# Designing a minibinder against bacterial ribonuclease VapC

Target sequence: MLDTSICIYVIKKRPMAFLEKFNSFERNALCVSVVTYAEMRYGVERSSSRKMNSRILDNFISRLTVFPWDADAALEYGKLRVALEKKGTPIGNMDMLIAAHALSRDCVLVTHNVREFSRIQNLRHEDWA

Starting binder sequence: SEEAEKENERIVDQYQWALEYAEIFLDWAKENDPKLAKKVDKLIKEMKAILKKNGGIVTKKDLVALRKKFKKLAKLIVKNAPINQ

Backbone model:
């Protein structure tokens, strides 16, 4: 499961790395949470080049599976939020939703924000950047 | 073989995606930087020609050429595109 940080980084800074990673996976084998997609749509709406950025996002998403955030993700979110509060190691609200989603689907989370997600026990994560 | 045909289809699909990405940038560049658009358009046309020759079969030599050309395109896009995220 790709998080928002790695999606933005690859589109913006590493289109060759993304092309090469797609060659190692079947089409739509990679996925994102709908939370990541929502954050990326927010970025498009804020941008000065909305038309171009919307088309870039559409092209990027066309090769991925977008999973809805569901009740199984909500169950993992409750556990995760309490665990982070008890440790005094807060992470961003959207990052909690994405991490809970990855846990609920037993996915490896692919992220450029390794420090933030390393605070979550039992979350497998990699940086493809 | 079946394995070689599947690999060729995968390569073609990846570079069709790369060309779509580059064409989005080309459309922007035509309106904002015509000199850059000319460079981008030339690279896109060269990649399309490679993908169409030999009946759509991509040789190892063709793949090296495609990677080199897209690497140049990617550098231009990273340097110049107003991707604001």
């Amino acid at each position: 499961m790709l998080d928002t940080s790695i999606c933005i980084y690859v589109i913006k800074k590493r289109p060759m790395a993304f092309l090469e990673k797609f060659n190692s996976f079947e089409r739509n084998a990679l996925c994102v949470s709908v939370v990541t997609y929502a954050e990326m749509r927010y970025g498009v709406e804020r941008s000065s080049s909305r038309k171009m950025n919307s088309r870039i996002l559409d092209n990027f998403i066309s090769r991925l599976t977008v999973f809805p955030w569901d009740a199984d993700a909500a169950l993992e979110y409750g556990k995760l939020r309490v665990a982070l509060e008890k440790k005094g190691t807060p992470i961003g609200n959207m990052d909690m939703l994405i991490a809970a989603h990855a846990l609920s689907r037993d996915c490896v989370l692919v992220t450029h924000n390794v420090r933030e997600f390393s605070r979550i026990q039992n979350l497998r994560h990699e940086d493809w950047a | 073989s079946e394995e070689a045909e599947k690999e060729n289809e995968r390569i073609v699909d990846q570079y069709q995606w790369a060309l779509e990405y580059a064409e989005i940038f080309l459309d922007w560049a035509k309106e904002n930087d015509p000199k850059l658009a000319k460079k981008v358009d030339k690279l896109i046309k060269e990649m399309k020609a490679i993908l169409k020759k030999n009946g759509g079969i991509v040789t190892k030599k063709d793949l090296v050429a495609l990677r080199k050309k897209f690497k140049k395109l990617a550098k231009l896009i990273v340097k110049n595109a107003p991707i604001n995220q």

Every structure and binding outcome here is a computer prediction, not a measurement.

## Mutant 1

Q: Up, down or flat: where does predicted binding go on swapping the binder's glutamate 20 to tyrosine, phenylalanine 70 to threonine and isoleucine 83 to lysine?

A: Far down from the parent, meaning the best design so far, which is replaced only when a mutant beats it. In the parent, Glu20 hydrogen-bonds to target Asn59, Phe70 covers target Pro15, Met16 and Leu19, and Ile83 rests on target Lys12 and Ile56. The mutant cannot be placed reliably, so lost nonpolar surface is only a possible cause.

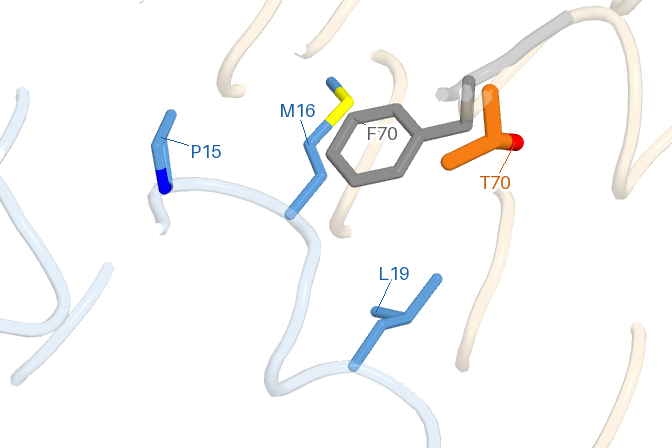
Phenylalanine 70 to threonine, with the old side chain gray, the new one orange, and target Pro15, Met16 and Leu19 blue. Here and below, any dashes link polar atoms that lie close in one sampled model; the description keeps to bonds found in a majority of the models.

## Mutant 2

Q: True or false: swapping aspartate 13 to glutamate and glutamine 14 to isoleucine boosts the binder's predicted affinity.

A: False; it stays about level, and neither swap is kept. Glu13 retains the negative charge and the salt bridges to target Arg27 and Arg63. Ile14 touches target Asn23, as glutamine does, and also reaches target Leu19 and Phe22, without evident benefit.

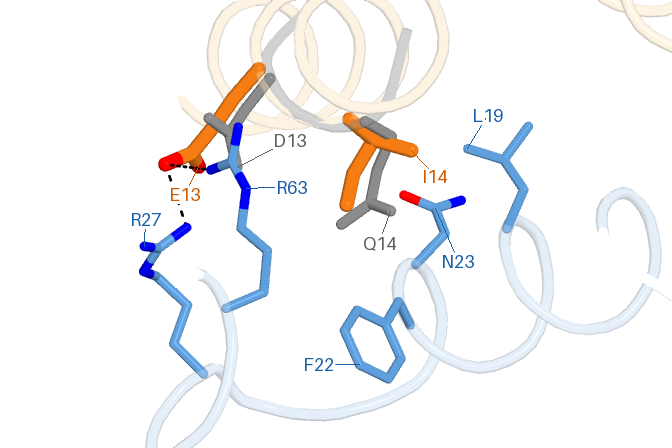
Glutamine 14 to isoleucine and aspartate 13 to glutamate, with target Leu19, Phe22, Asn23, Arg27 and Arg63.

## Mutant 3

Q: With aspartate 13 to phenylalanine, valine 78 to phenylalanine and isoleucine 83 to arginine, is the binder predicted to become less sticky?

A: Yes, much less sticky. The swaps remove the acid that pairs with target Arg27 and Arg63, add bulk beside target Lys13 and Pro15, and put a positive charge near target Lys12. Any of these could hurt, but no trustworthy complex emerges to show which.

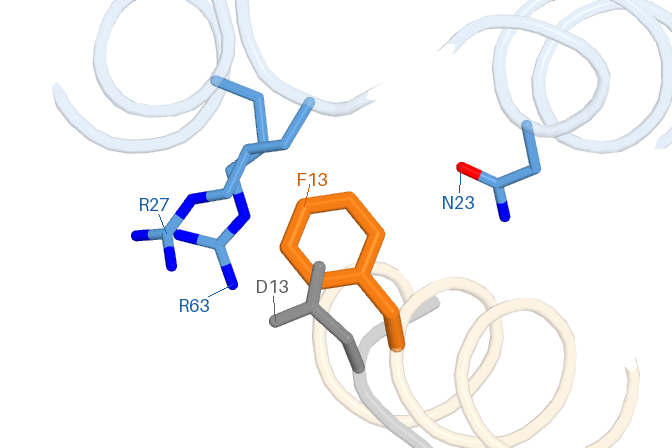
Aspartate 13 to phenylalanine, with target Asn23, Arg27 and Arg63.

## Mutant 4

Q: Does swapping the binder's lysine 71 to leucine and isoleucine 83 to valine make the modelled association less stable?

A: Yes, less stable. Leu71 only grazes target Met16, against which lysine lies. The shorter Val83 nearly loses target Lys12 and Ile56, and the backbone of binder Pro82 stops hydrogen-bonding to target Asn53. Both positions may need the reach of the longer side chain.

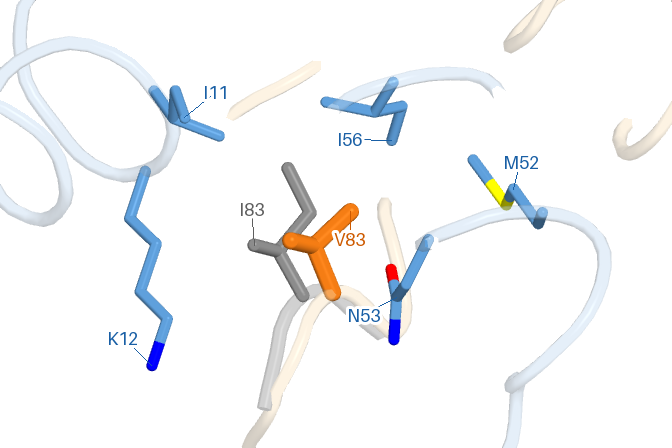
Isoleucine 83 to valine, with target Lys12, Asn53 and Ile56.

## Mutant 5

Q: Is the mutant with glutamate 20 to serine and tyrosine 21 to arginine predicted to be the better binder?

A: No, predicted worse. Ser20 loses glutamate's hydrogen bond to target Asn59. Tyr21 lies against target Pro15 and hydrogen-bonds to the backbone of target Ile11, whereas Arg21 meets only target Ile56. A flexible, charged chain probably substitutes poorly for a rigid ring tipped with a hydroxyl.

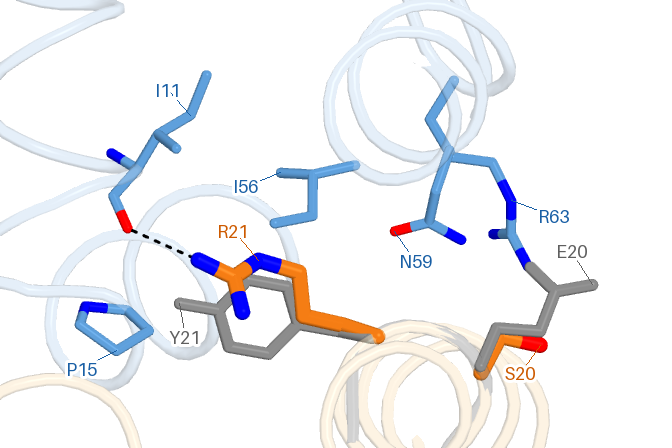
Tyrosine 21 to arginine and glutamate 20 to serine, with target Ile11, Pro15, Ile56 and Asn59.

## Mutant 6

Q: With isoleucine 11 to glutamate and glutamine 85 to isoleucine, is the binder expected to hold more tightly or more loosely than the parent?

A: More tightly, and both swaps enter the new parent. At the end of the binder's tail, Gln85 merely brushes target Lys12, but Ile85 settles against target Ile11, Met40, Val44 and Asn53. Binder position 11 makes no steady contact either way. Covering that largely hydrophobic patch is the likelier explanation, though the swaps are not tested separately.

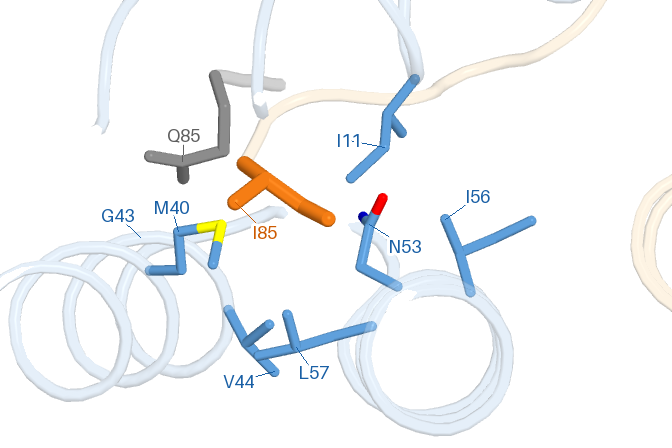
Glutamine 85 to isoleucine, with target Ile11, Met40, Val44 and Asn53.

## Mutant 7

Q: Up, down or flat: how does predicted binding respond to swapping the binder's arginine 10 to leucine, tyrosine 21 to aspartate and isoleucine 83 to phenylalanine?

A: Sharply down. Leu10 cannot make arginine's hydrogen bond to the backbone of target Asn23. Asp21 bonds to target Asn59 but gives up target Ile11, Pro15 and Phe18, a nonpolar setting that probably suits a small acid badly. Position 83 shifts from target Lys12 to target Asn53 and Ile56.

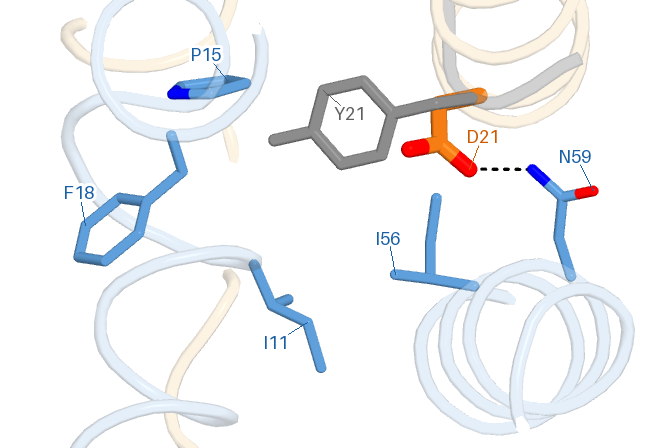
Tyrosine 21 to aspartate, with target Ile11, Pro15, Phe18 and Asn59.

## Mutant 8

Q: True or false: swapping tyrosine 21 to isoleucine, alanine 81 to glycine and isoleucine 85 to glycine raises the binder's computed affinity.

A: False; it falls steeply. Without a dependable structure, the causes are inferred. Ile21 lacks the hydroxyl for bonding to target Ile11, and Gly85 has no side chain to cover target Met40 and Val44. Binder Ala81 hardly meets target Met52, but two glycines may make the tail floppier.

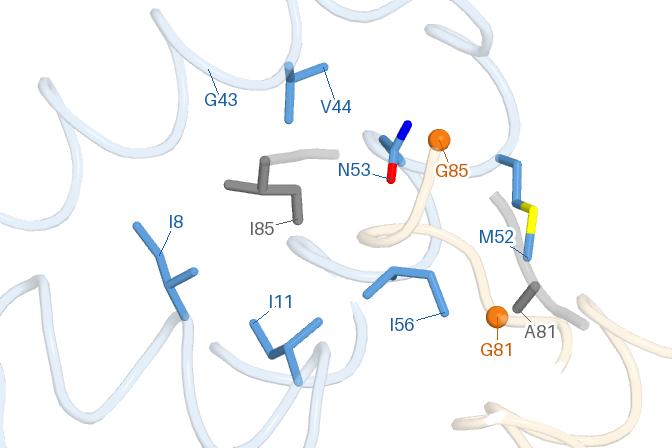
Isoleucine 85 to glycine and alanine 81 to glycine, laid onto the parent's pose, with target Ile11, Val44, Met52 and Asn53.

## Mutant 9

Q: Do arginine 10 to tyrosine and arginine 67 to leucine leave the binder less sticky in the prediction?

A: Yes, less sticky. Arg10 hydrogen-bonds to the target backbone at Asn23, and Tyr10 extends this to target Phe22 and Phe25. However, binder Gln14 and Ala18 slip off target Asn23 and Phe18, respectively. Leu67 forfeits arginine's salt bridge with target Glu20 and only skims target Met16 and Leu19. The added hydrogen bonds apparently do not offset the losses.

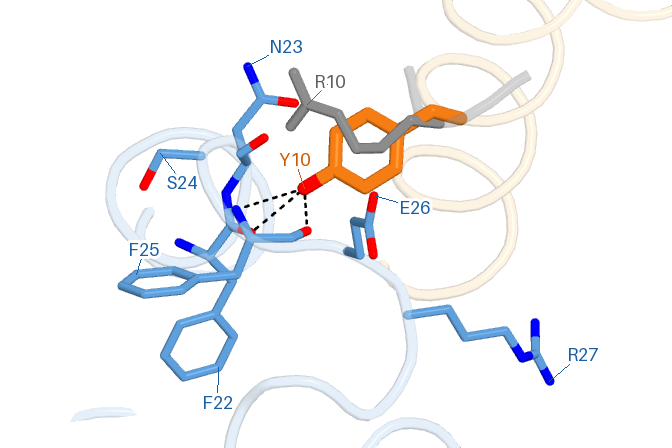
Arginine 10 to tyrosine, with target Phe22, Asn23, Phe25 and Glu26.

## Mutant 10

Q: Is the modelled association less stable after swapping the binder's glutamine 14 to isoleucine, arginine 67 to leucine and valine 78 to tryptophan?

A: Yes, far less stable. Ile14 trades target Asn23 for Leu19, Leu67 loses the salt bridge to target Glu20, and Trp78 keeps target Lys13 but leaves Pro15. Since Ile14 is tolerated in mutant 2, and mutant 3 also fares badly with a ring at 78, bulk there is a reasonable suspect.

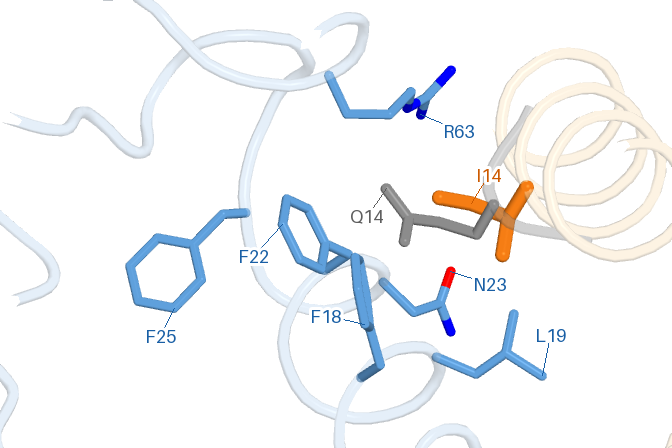
Glutamine 14 to isoleucine, with target Leu19, Phe22 and Asn23.

## Mutant 11

Q: Do arginine 67 to leucine, asparagine 84 to glutamine and isoleucine 85 to methionine give a better predicted binder?

A: Yes, predicted better, and all three are carried into the new parent. Gln84 keeps the backbone hydrogen bond to target Asn53 and, being longer, touches target Ser47 and hydrogen-bonds to target Ser48. Flexible Met85 retains target Ile11 and Val44 while exchanging Met40 and Asn53 for Ile56 and Leu57. Leu67 loses its salt bridge but covers target Met16 and Leu19. Because Leu67 also appears in two poorer mutants, the tail seems the likelier source of the gain, though no swap is isolated.

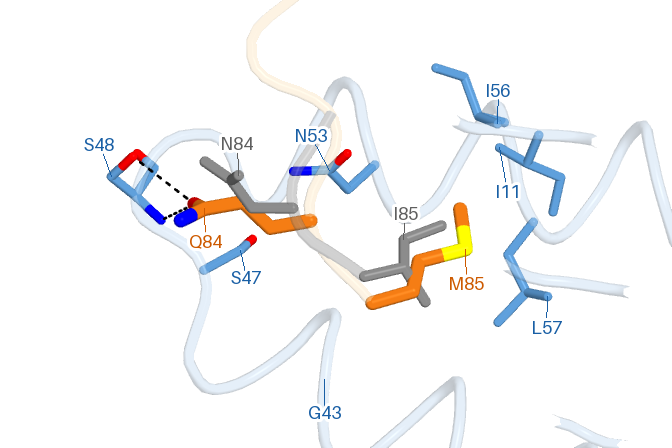
Isoleucine 85 to methionine and asparagine 84 to glutamine, with target Ile11, Ser47, Ser48, Ile56 and Leu57.

## Mutant 12

Q: Is predicted binding tighter or looser than the parent's after swapping the binder's glutamate 11 to lysine, glutamate 20 to aspartate and leucine 67 to valine?

A: Looser. The parent's Glu20 now pairs with target Arg63, and Asp20 loses that salt bridge. Val67 keeps target Met16 but not Leu19, while Lys11, at a position previously without steady contacts, scarcely meets target Asn23. The swaps at 20 and 67 preserve chemistry but shorten the side chain, suggesting that reach matters.

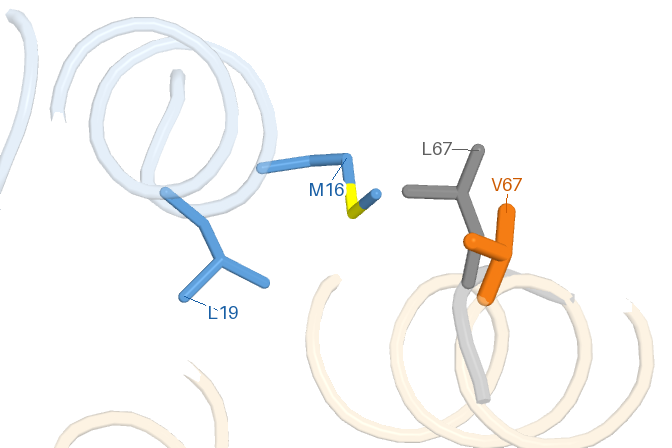
Leucine 67 to valine, with target Met16 and Leu19.

## Mutant 13

Q: Up, down or flat: what does swapping the binder's aspartate 13 to glutamate and tyrosine 21 to asparagine do to computed binding?

A: Down, by a lot. Asn21 hydrogen-bonds to target Asn59 but abandons tyrosine's contacts with target Ile11, Pro15, Phe18 and Ile56. Glu13 loses the salt bridges to target Arg27 and Arg63. It keeps them in mutant 2, so losing the ring may unsettle the first helix more widely.

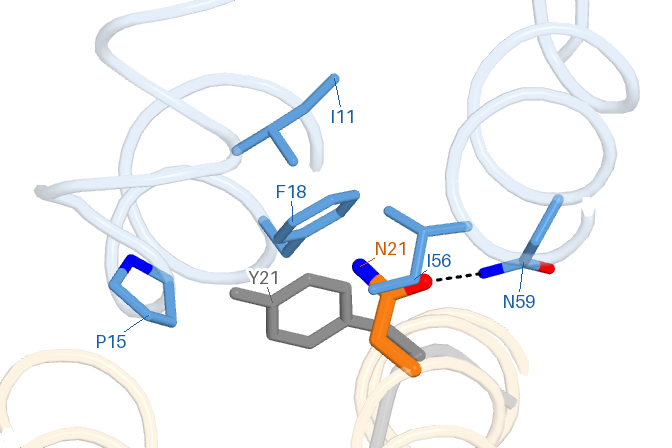
Tyrosine 21 to asparagine, with target Ile11, Pro15, Phe18, Ile56 and Asn59.

## Mutant 14

Q: True or false: aspartate 13 to lysine, isoleucine 24 to asparagine and phenylalanine 70 to alanine increase the binder's expected affinity.

A: False; it drops greatly. Lys13 puts a like charge where aspartate pairs with target Arg27 and Arg63. Polar Asn24 keeps target Arg55 but loses Met52 and Ile56. Little Ala70 all but vacates target Pro15, Met16 and Leu19. Repulsion and lost hydrophobic contact could both contribute.

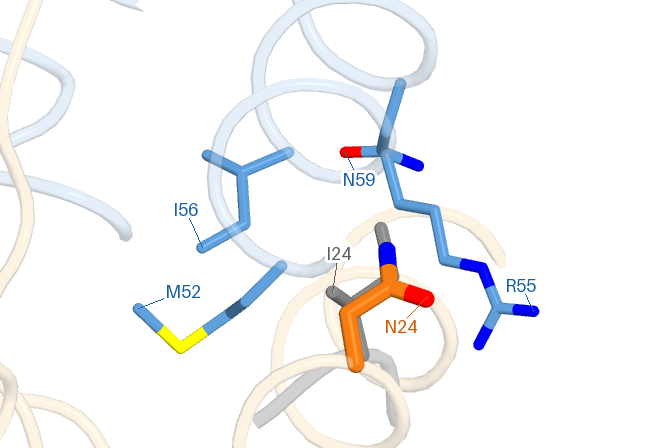
Isoleucine 24 to asparagine, with target Met52, Arg55 and Ile56.

## Mutant 15

Q: With glutamate 11 to isoleucine and isoleucine 83 to phenylalanine, does the modelled binder become less sticky?

A: No, about equally sticky, so the parent stays. Binder position 11 still has no steady partner. Phe83 keeps target Ile11 and Ile56 and trades Lys12 for Met52, while binder Pro82 loses its hydrogen bond to target Asn53. A ring seems tolerable here, which points to the other swaps as the trouble in mutant 7.

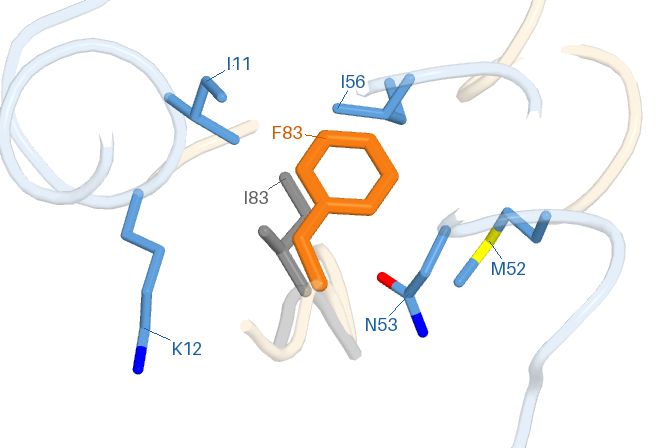
Isoleucine 83 to phenylalanine, with target Ile11, Lys12, Met52 and Ile56.

## Mutant 16

Q: Does swapping the binder's aspartate 27 to isoleucine and glutamine 84 to leucine make the predicted association less stable?

A: Yes, much less stable. Ile27 cannot form aspartate's salt bridge with target Arg55. Leu84 loses glutamine's hydrogen bonds to target Ser48, along with the backbone bond to target Asn53. Neither gains substantial packing in return, so both sites appear to need polar partners.

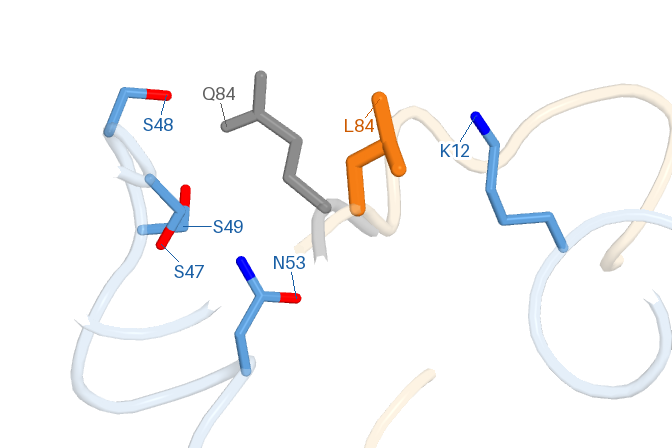
Glutamine 84 to leucine, with target Ser47, Ser48 and Asn53.

## Mutant 17

Q: Is the mutant with arginine 10 to threonine and alanine 18 to glutamine predicted to bind better?

A: No, predicted far worse. Short Thr10 loses the hydrogen bond to the backbone of target Asn23. Ala18 tucks against target Phe18 and Leu19, whereas Gln18 keeps only the former, and binder Trp17 and Tyr21 also shed contacts. The larger side chain may crowd a closely fitting helix face.

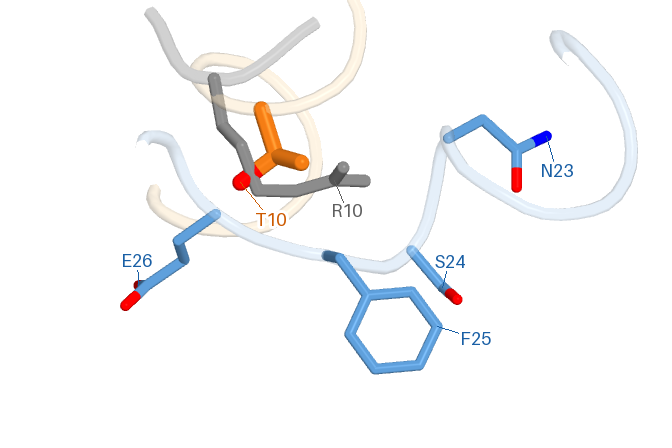
Arginine 10 to threonine, with target Asn23, Ser24, Phe25 and Glu26.

## Mutant 18

Q: With glutamate 20 to aspartate and lysine 71 to valine, is the binder predicted to hold more tightly or more loosely than the parent?

A: More loosely. Val71 preserves lysine's contact with target Met16, but Asp20 loses the salt bridge to target Arg63. As in mutant 12, binder Trp17 also loses target Phe60 and a hydrogen bond to target Asn59. The repetition suggests that aspartate is too short here.

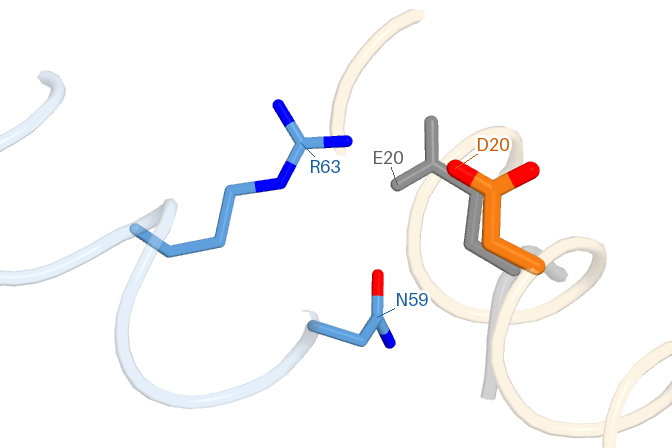
Glutamate 20 to aspartate, with target Asn59 and Arg63.

## The best design

Mutant 11 is the best overall, with a confidently modelled interface and far better predicted binding than the start. It carries isoleucine 11 to glutamate, arginine 67 to leucine, asparagine 84 to glutamine and glutamine 85 to methionine.

Final binder sequence: SEEAEKENEREVDQYQWALEYAEIFLDWAKENDPKLAKKVDKLIKEMKAILKKNGGIVTKKDLVALLKKFKKLAKLIVKNAPIQM

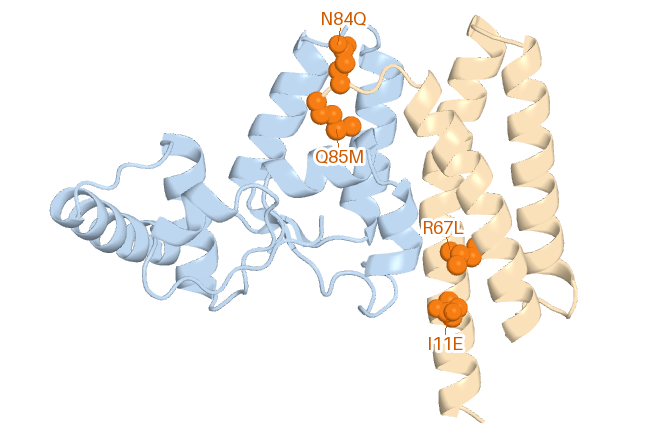
The final complex, with the target pale blue, the binder pale orange and side chains that differ from the start as orange spheres.

## What this target wants

Since the swaps come in groups, these preferences are inferences. On the binder's first helix, the predictions favor an aromatic center: Trp17, never swapped, against target Phe18, Phe22, Phe60 and Leu64, and Tyr21 reaching the backbone of target Ile11. Small Ala18 and nonpolar Ile24 complete this face. Around it, binder Asp13, Glu20 and Asp27 pair with target arginines 27, 63 and 55, and binder Arg10 bonds to the target backbone.

On the third helix, they favor hydrophobic Leu67 and Phe70 over the target's Pro15, Met16 and Leu19 patch, with a compact Val78. In the tail, they favor isoleucine or phenylalanine at 83, a hydrogen-bonding glutamine at 84, and a nonpolar residue such as methionine at 85 to cover target Ile11 and Val44.

The predictions disfavor mutants that replace Tyr21, remove those three acids, shorten Glu20, enlarge positions 18 or 78, make position 84 nonpolar, or trade hydrophobic contacts for small or charged side chains.